A tryptophan on one of the target's helices presents its broad ring to the binder, with a second tryptophan, small nonpolar side chains and several charged ones around it. The target is a bacterial carrier domain-containing protein, and the binder is an 89-residue helical miniprotein.

Target sequence: MSGRDRVEAEVLRVLRAAAPAARAVTPDDRLLEDLGLAPADVTRLAWDIEQALGADIPRDDLASVFTVRALIDLVDQHYDPLTAEPRHGWHM

Starting binder: MTEEERLAAELAALKMAHIIQTIHLDQALEYNRRLREEKGDNMTPEERRRYEHQQRRARETIVRIAELKGEIADVGGRLEAVRAALAAQ

The two are predicted to dock like this:
Amino acid sequence: MSGRDRVEAEVLRVLRAAAPAARAVTPDDRLLEDLGLAPADVTRLAWDIEQALGADIPRDDLASVFTVRALIDLVDQHYDPLTAEPRHGWHM
Amino acid sequence: MTEEERLAAELAALKMAHIIQTIHLDQALEYNRRLREEKGDNMTPEERRRYEHQQRRARETIVRIAELKGEIADVGGRLEAVRAALAAQ
């Protein structure tokens, strides 16, 4: 599995758990308008994604992420599959 | 776009960034608090490295929040001045 495929799978998993039940999540979905995720929600979910992947997502860049695709792109930019170590997942 | 509109948009973006950084700081501090409570002196070397990593991120976030507060004050003051000048016309 490519690093991009791992990122996509994990971001979609986290978003599907947070989105309204029975809703498909696609890369073109808008985080707020289509999934009901305010910037604060996305920030909290980014933490979960970071722990699962062992990535460090810059919060300054997160403020301009408005679609599922843009979130995947941002996470992929900061995920190195060769050095990443998944972290202990305390629920916040 | 007028100067007023540009400054208002910049201020809104800075305030959003401040909120986002505050949430991140709370998450990093809470993570480390729970790790200390669960492990205390029994952290593995890997857990210790993760704890120290999150402490570094928290310190960086504190610095970033201080910078954002300064930028918000600066842009907010410039916006107030533009609005005062427009009201005097």
């Amino acid at each position: 599995m490519s690093g991009r495929d791992r990122v996509e799978a994990e971001v979609l998993r986290v978003l599907r758990a947070a989105a309204p039940a029975a809703r498909a999540v696609t890369p073109d979905d808008r985080l707020l308008e289509d999934l009901g995720l305010a910037p604060a929600d996305v920030t909290r979910l980014a933490w979960d994604i970071e722990q699962a992947l062992g990535a460090d997502i810059p919060r300054d860049d997160l403020a301009s992420v408005f679609t599922v695709r843009a979130l995947i792109d941002l996470v992929d930019q900061h995920y190195d599959p060769l050095t990443a170590e998944p972290r202990h997942g305390w629920h916040m | 776009m007028t100067e007023e509109e540009r400054l208002a948009a910049e201020l809104a973006a800075l305030k959003m960034a401040h909120i986002i950084q505050t949430i991140h700081l709370d998450q990093a501090l809470e993570y480390n608090r729970r790790l200390r409570e669960e492990k205390g002196d029994n952290m593995t070397p890997e857990e210790r490295r993760r704890y120290e990593h999150q402490q570094r991120r928290a310190r960086e976030t504190i610095v970033r929040i201080a910078e954002l507060k300064g930028e918000i004050a600066d842009v907010g003051g410039r916006l107030e001045a533009v609005r005062a000048a427009l009201a005097a016309q």

All structures here are computed, as is every verdict on whether a swap helps, harms or preserves binding. Swaps are always in the binder, and each round is compared with the incumbent, the best design so far.

## Round 1

What do M16L and A28L, both on helix 1, do to the starting design?

Result: Predicted affinity increases, and this becomes the incumbent. L16 keeps methionine's contact with target P39, while L28 follows alanine against target W47. Leucine may cover that ring more fully, though neither swap is tested alone.

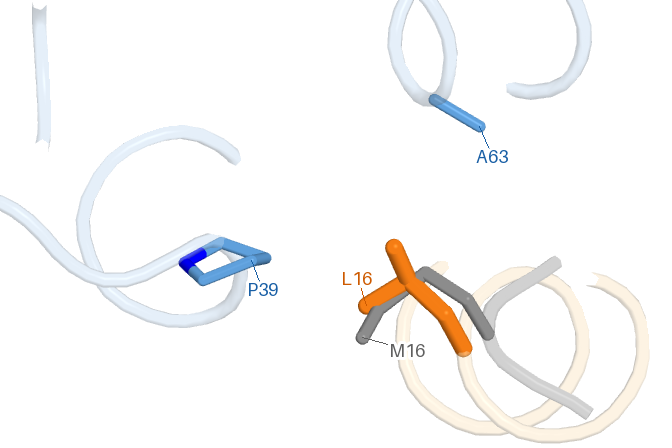
M16L near target P39 and A63, with the old side chain gray, the new one orange and target residues blue. In every panel, a dashed line is a polar contact in that particular model; the discussion ignores those that don't recur across predictions.

## Round 2

How does Y31K fare alongside R57I on helix 2?

Result: The modelled interaction gets much weaker, with no reliable pose. The swaps remove an aromatic ring from target W47 and salt bridges to target E50 and D56. Either loss could be responsible.

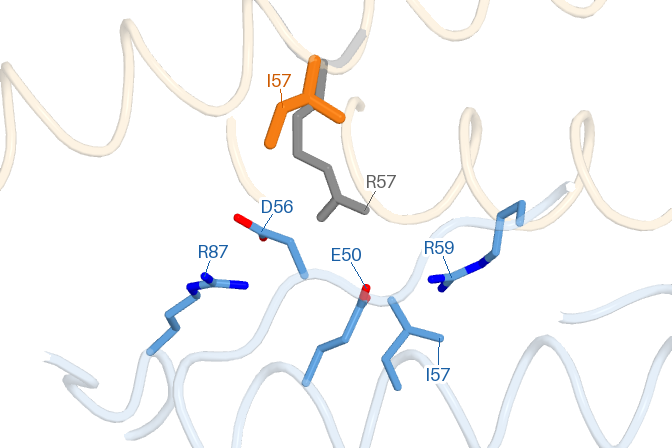
R57I laid onto the earlier pose, beside target E50, D56, I57 and R59.

## Round 3

What follows from L28E and E38N?

Result: The variant ranks far lower. E28 still meets target W47, but a carboxylate probably suits that nonpolar face poorly. N38 loses glutamate's contact with target W90.

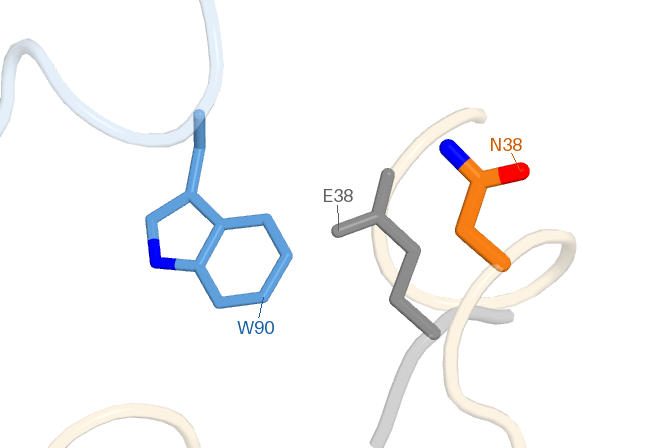
E38N beside target W90.

## Round 4

What happens with two phenylalanines, L16F and L28F?

Result: The pair is predicted to be severely damaging, and the binder's placement becomes uncertain. The leucines lie against target P39 and W47, where one or both rings may be too bulky.

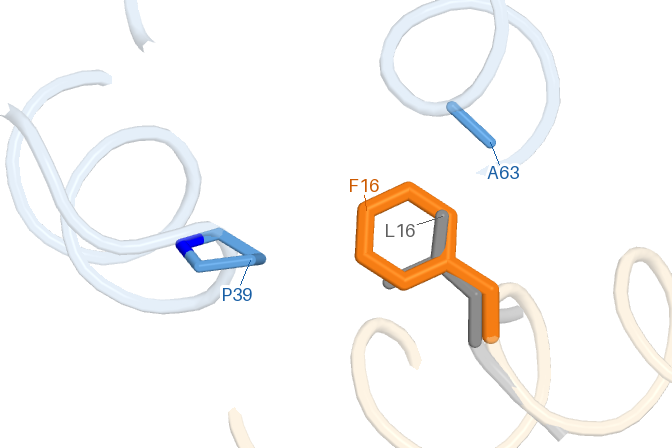
L16F near target P39 and A63.

## Round 5

How does helix 2 respond to H53Y and Q54M?

Result: Both are predicted to be tolerated, but the incumbent stays. Tyrosine preserves histidine's hydrogen bond to target D56. Methionine rests against target R87, which glutamine only grazes, with no evident benefit.

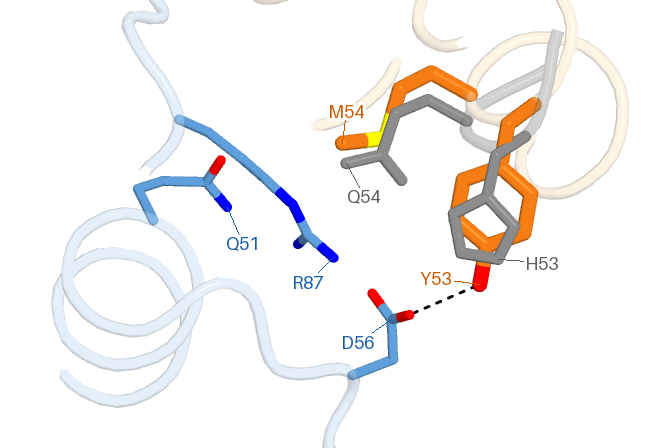
H53Y and Q54M among target Q51, D56 and R87.

## Round 6

What comes of shortening two side chains with I23V and E38A?

Result: Predicted affinity holds about level, and neither swap is kept. V23 retains target A40 and T43 but loses R44, while A38 lets go of target W90. That W90 contact looks dispensable, which points to L28E as the likelier problem in round 3.

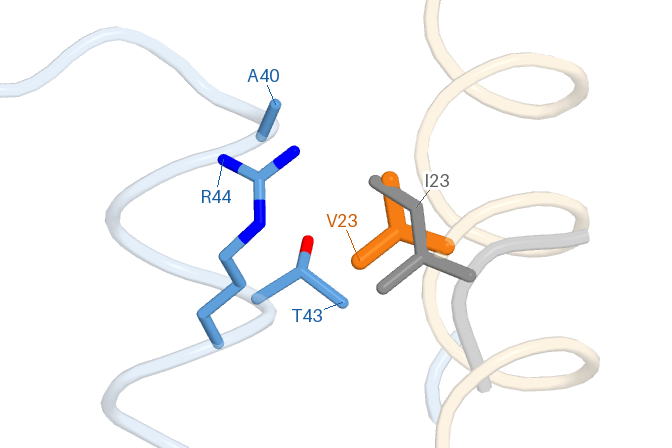
I23V beside target A40, T43 and R44.

## Round 7

Where do L28E, Y31W and E46F together leave the design?

Result: It ranks far below the incumbent. W31 reaches target W90 as well as W47, and F46 lies against target E85, which glutamate hardly reaches. Despite these additions, E28 again puts charge against W47, a plausible cause shared with round 3.

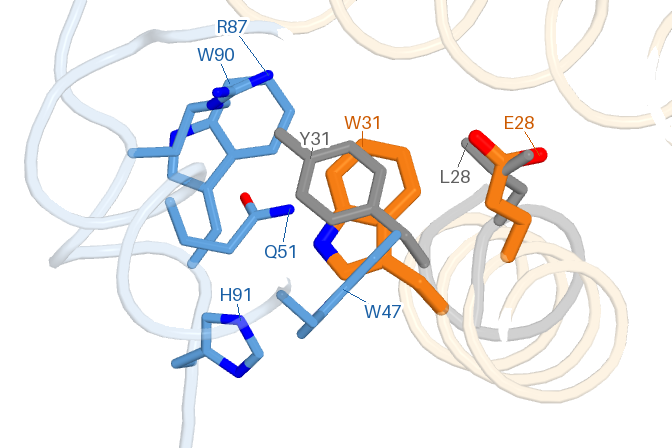
Y31W and L28E near target W47, Q51, R87 and W90.

## Round 8

What is the effect of H24V with E46D?

Result: Predicted affinity decreases sharply, and no dependable pose emerges. In the incumbent, H24 lies against target W47 and R59, whereas E46 only brushes target E85. Losing the histidine ring is therefore the likelier cause.

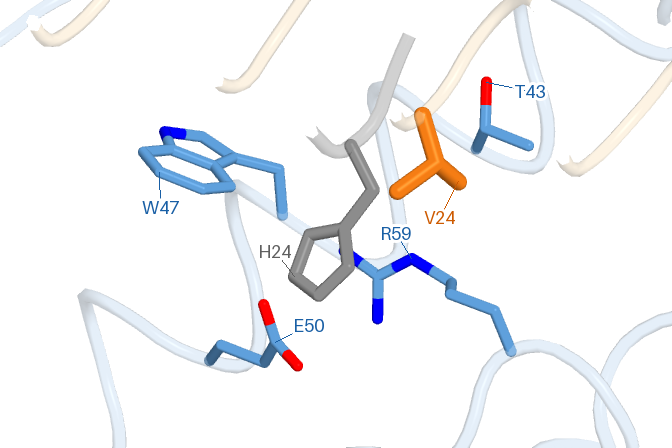
H24V among target T43, W47, E50 and R59.

## Round 9

How do A17I on helix 1 and R59E on helix 2 compare?

Result: The modelled interaction gets stronger, and both swaps enter the incumbent. Alanine makes no steady contact, but I17 reaches target D60 and A63. Binder L16 also gains target A63, and I20 gains T43 and L62. Tighter nonpolar packing may explain the gain, although binder position 59, which has no lasting target contact either way, could contribute through charge.

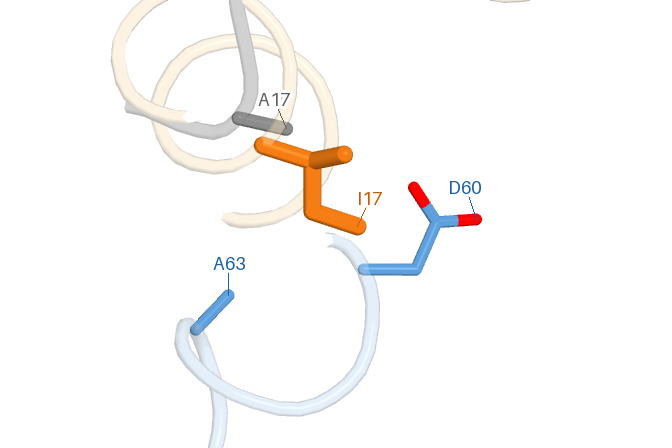
A17I beside target D60 and A63.

## Round 10

What do I20F, H24N and E47D bring?

Result: The variant ranks lower. F20 gains target P39 and V42 but gives up R59, while N24 keeps target R59 and loses W47. Binder position 47 makes no steady contact before or after. As in round 8, removing histidine from the tryptophan may be costly.

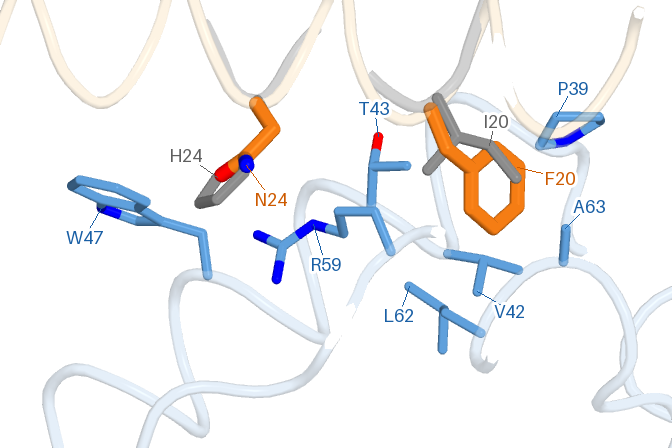
I20F and H24N among target P39, V42, T43, W47, R59, L62 and A63.

## Round 11

What happens when Y31F is paired with R50L?

Result: The modelled interaction weakens greatly, leaving the pose in doubt. Y31 contacts both target tryptophans, and phenylalanine retains a ring. R50 lies against target R87, so leucine removes a like-charge pairing. These contacts do not explain the drop.

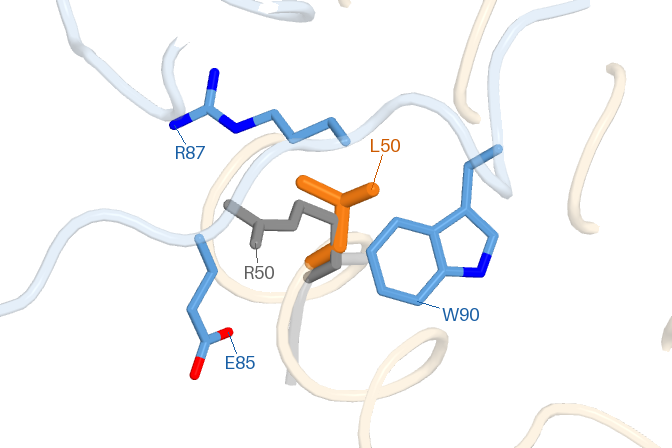
R50L laid onto the earlier pose, near target E85, R87 and W90.

## Round 12

How does helix 1 take I20L, Y31L and R34N?

Result: The trio is predicted to be highly damaging, with no trustworthy placement. It reshapes the side chain nestled among target T43, R59, L62 and A63, removes the ring touching W47 and W90, and shortens the residue reaching target M92. The effects cannot be separated.

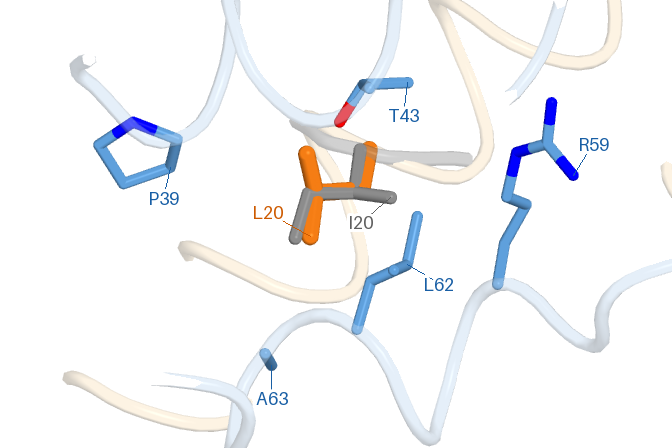
I20L laid onto the earlier pose, among target P39, T43, R59, L62 and A63.

## Round 13

What do L16A, I23V and Q27R do together?

Result: Predicted affinity decreases steeply. A16 loses target P39 and scarcely reaches A63, and V23 loses target A40. R27 keeps glutamine's contact with target W47, but binder H24 slips off that ring. Since I23V appears tolerated in round 6, suspicion falls mainly on the other two.

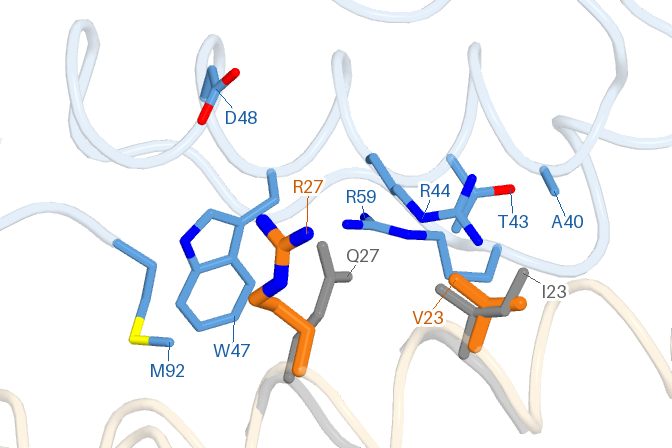
Q27R and I23V near target A40, T43, R44, W47 and R59.

## Round 14

What is the outcome of I23K with R57S?

Result: The design ranks far lower and has no reliable pose. Lysine brings charge to the position facing target A40 and T43, and serine cannot replace arginine's salt bridges to target E50 and D56. The echo of round 2 suggests that R57 matters.

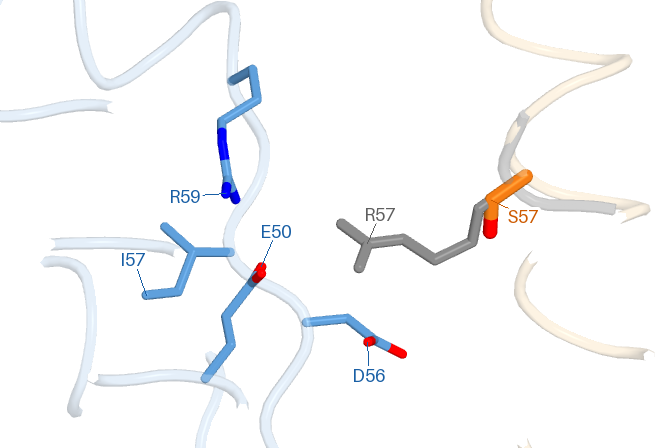
R57S laid onto the earlier pose, beside target E50, D56, I57 and R59.

## Round 15

How do three histidines, Q21H, I23H and N32H, fare?

Result: Predicted affinity is essentially unchanged, so the incumbent stands. H21 preserves the hydrogen bond to target D60 and adds contact with target R59. H23 still meets target A40 and T43, suggesting some latitude there. Position 32 remains without a steady partner.

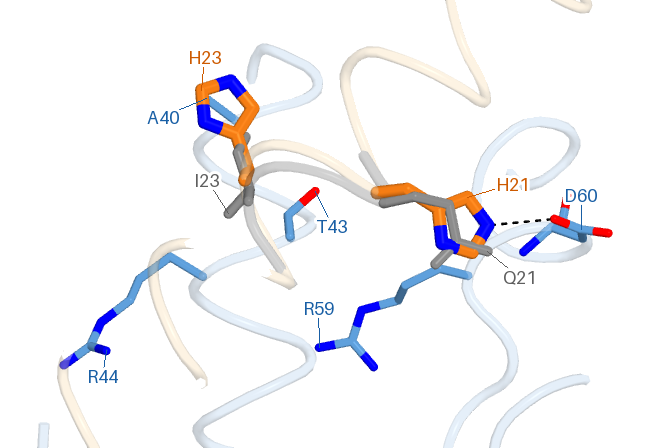
I23H and Q21H near target A40, T43, R44, R59 and D60.

## Round 16

What follows from Q54A and R64G on helix 2?

Result: The modelled interaction gets far weaker, and the pose is uncertain. Q54 only skims target W47 and R87, but R64 forms a salt bridge with target D60. Glycine removes that bridge and may loosen the helix, making it the stronger suspect.

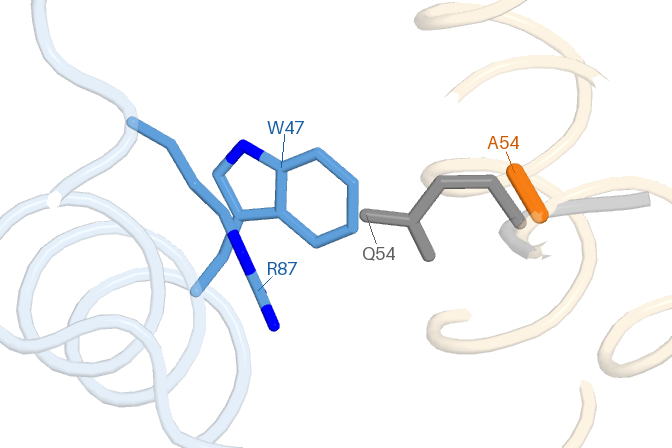
Q54A laid onto the earlier pose, near target W47 and R87.

## Round 17

What is the effect of Q27F with H53K?

Result: The pair is predicted to be damaging. F27 keeps target W47 and adds R44. K53 trades a hydrogen bond to target D56 for a salt bridge, but also brings positive charge near target R87. That repulsion, or the bulk of F27, may outweigh the new contacts.

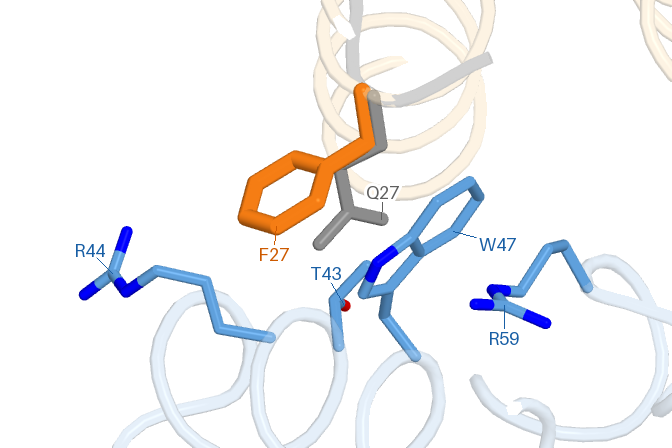
Q27F among target T43, R44, W47 and R59.

## Round 18

How do A13K, Y31F and R50T fare together?

Result: The combination is predicted to be advantageous and becomes the incumbent. K13 adds a hydrogen bond to target S64, where alanine has no steady contact. F31 keeps both target tryptophans, and binder L35 and K39 gain contact with W90. T50 still touches target R87, without the like charge. No swap earns credit alone, but Y31F also appears in round 11, so that drop probably reflects R50L or the pairing.

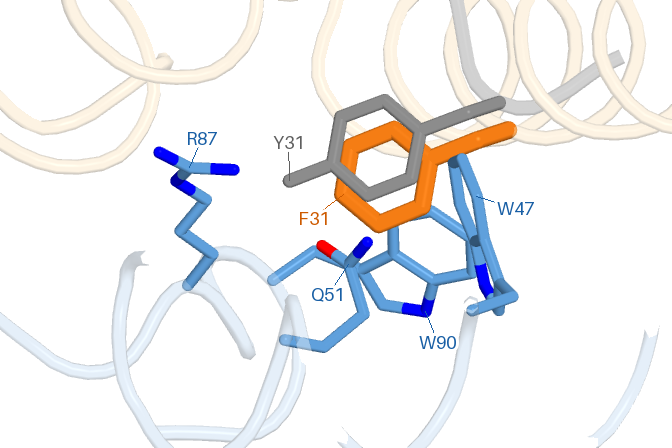
Y31F near target W47, Q51, R87 and W90.

## What the target favors

The round 18 design is the best overall and ranks far higher than the start, with a confidently predicted interface. It carries A13K, M16L, A17I, A28L, Y31F, R50T and R59E.

Final binder: MTEEERLAAELAKLKLIHIIQTIHLDQLLEFNRRLREEKGDNMTPEERRTYEHQQRRAEETIVRIAELKGEIADVGGRLEAVRAALAAQ

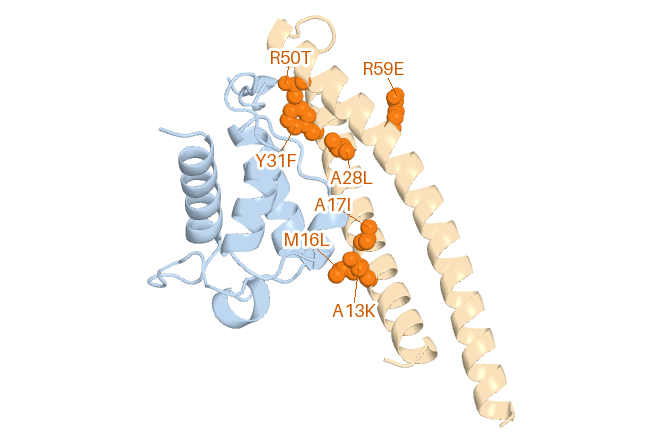
The final complex, with the target pale blue, the binder pale orange and side chains that differ from the start as orange spheres.

The predictions favor medium-sized aliphatic side chains at binder positions 16, 17 and 20, covering the patch formed by target P39, T43, L62 and A63. Around target W47 they favor binder H24, Q27 and L28, with phenylalanine or tyrosine at 31 also reaching W90.

Among polar contacts, they favor binder R57 for target E50 and D56, R64 for target D60, and neutral hydrogen-bonding residues at 21 and 53. The best design also sets K13 by target S64 and a small polar T50 by target R87. Binder positions 23 and 38 appear more forgiving.

The changes to avoid, all inferred from combined swaps, are negative charge at 28, paired phenylalanines at 16 and 28, alanine at 16, leucine at 50, loss of the ring at 24 or 31, and removal of the arginine at 57 or 64.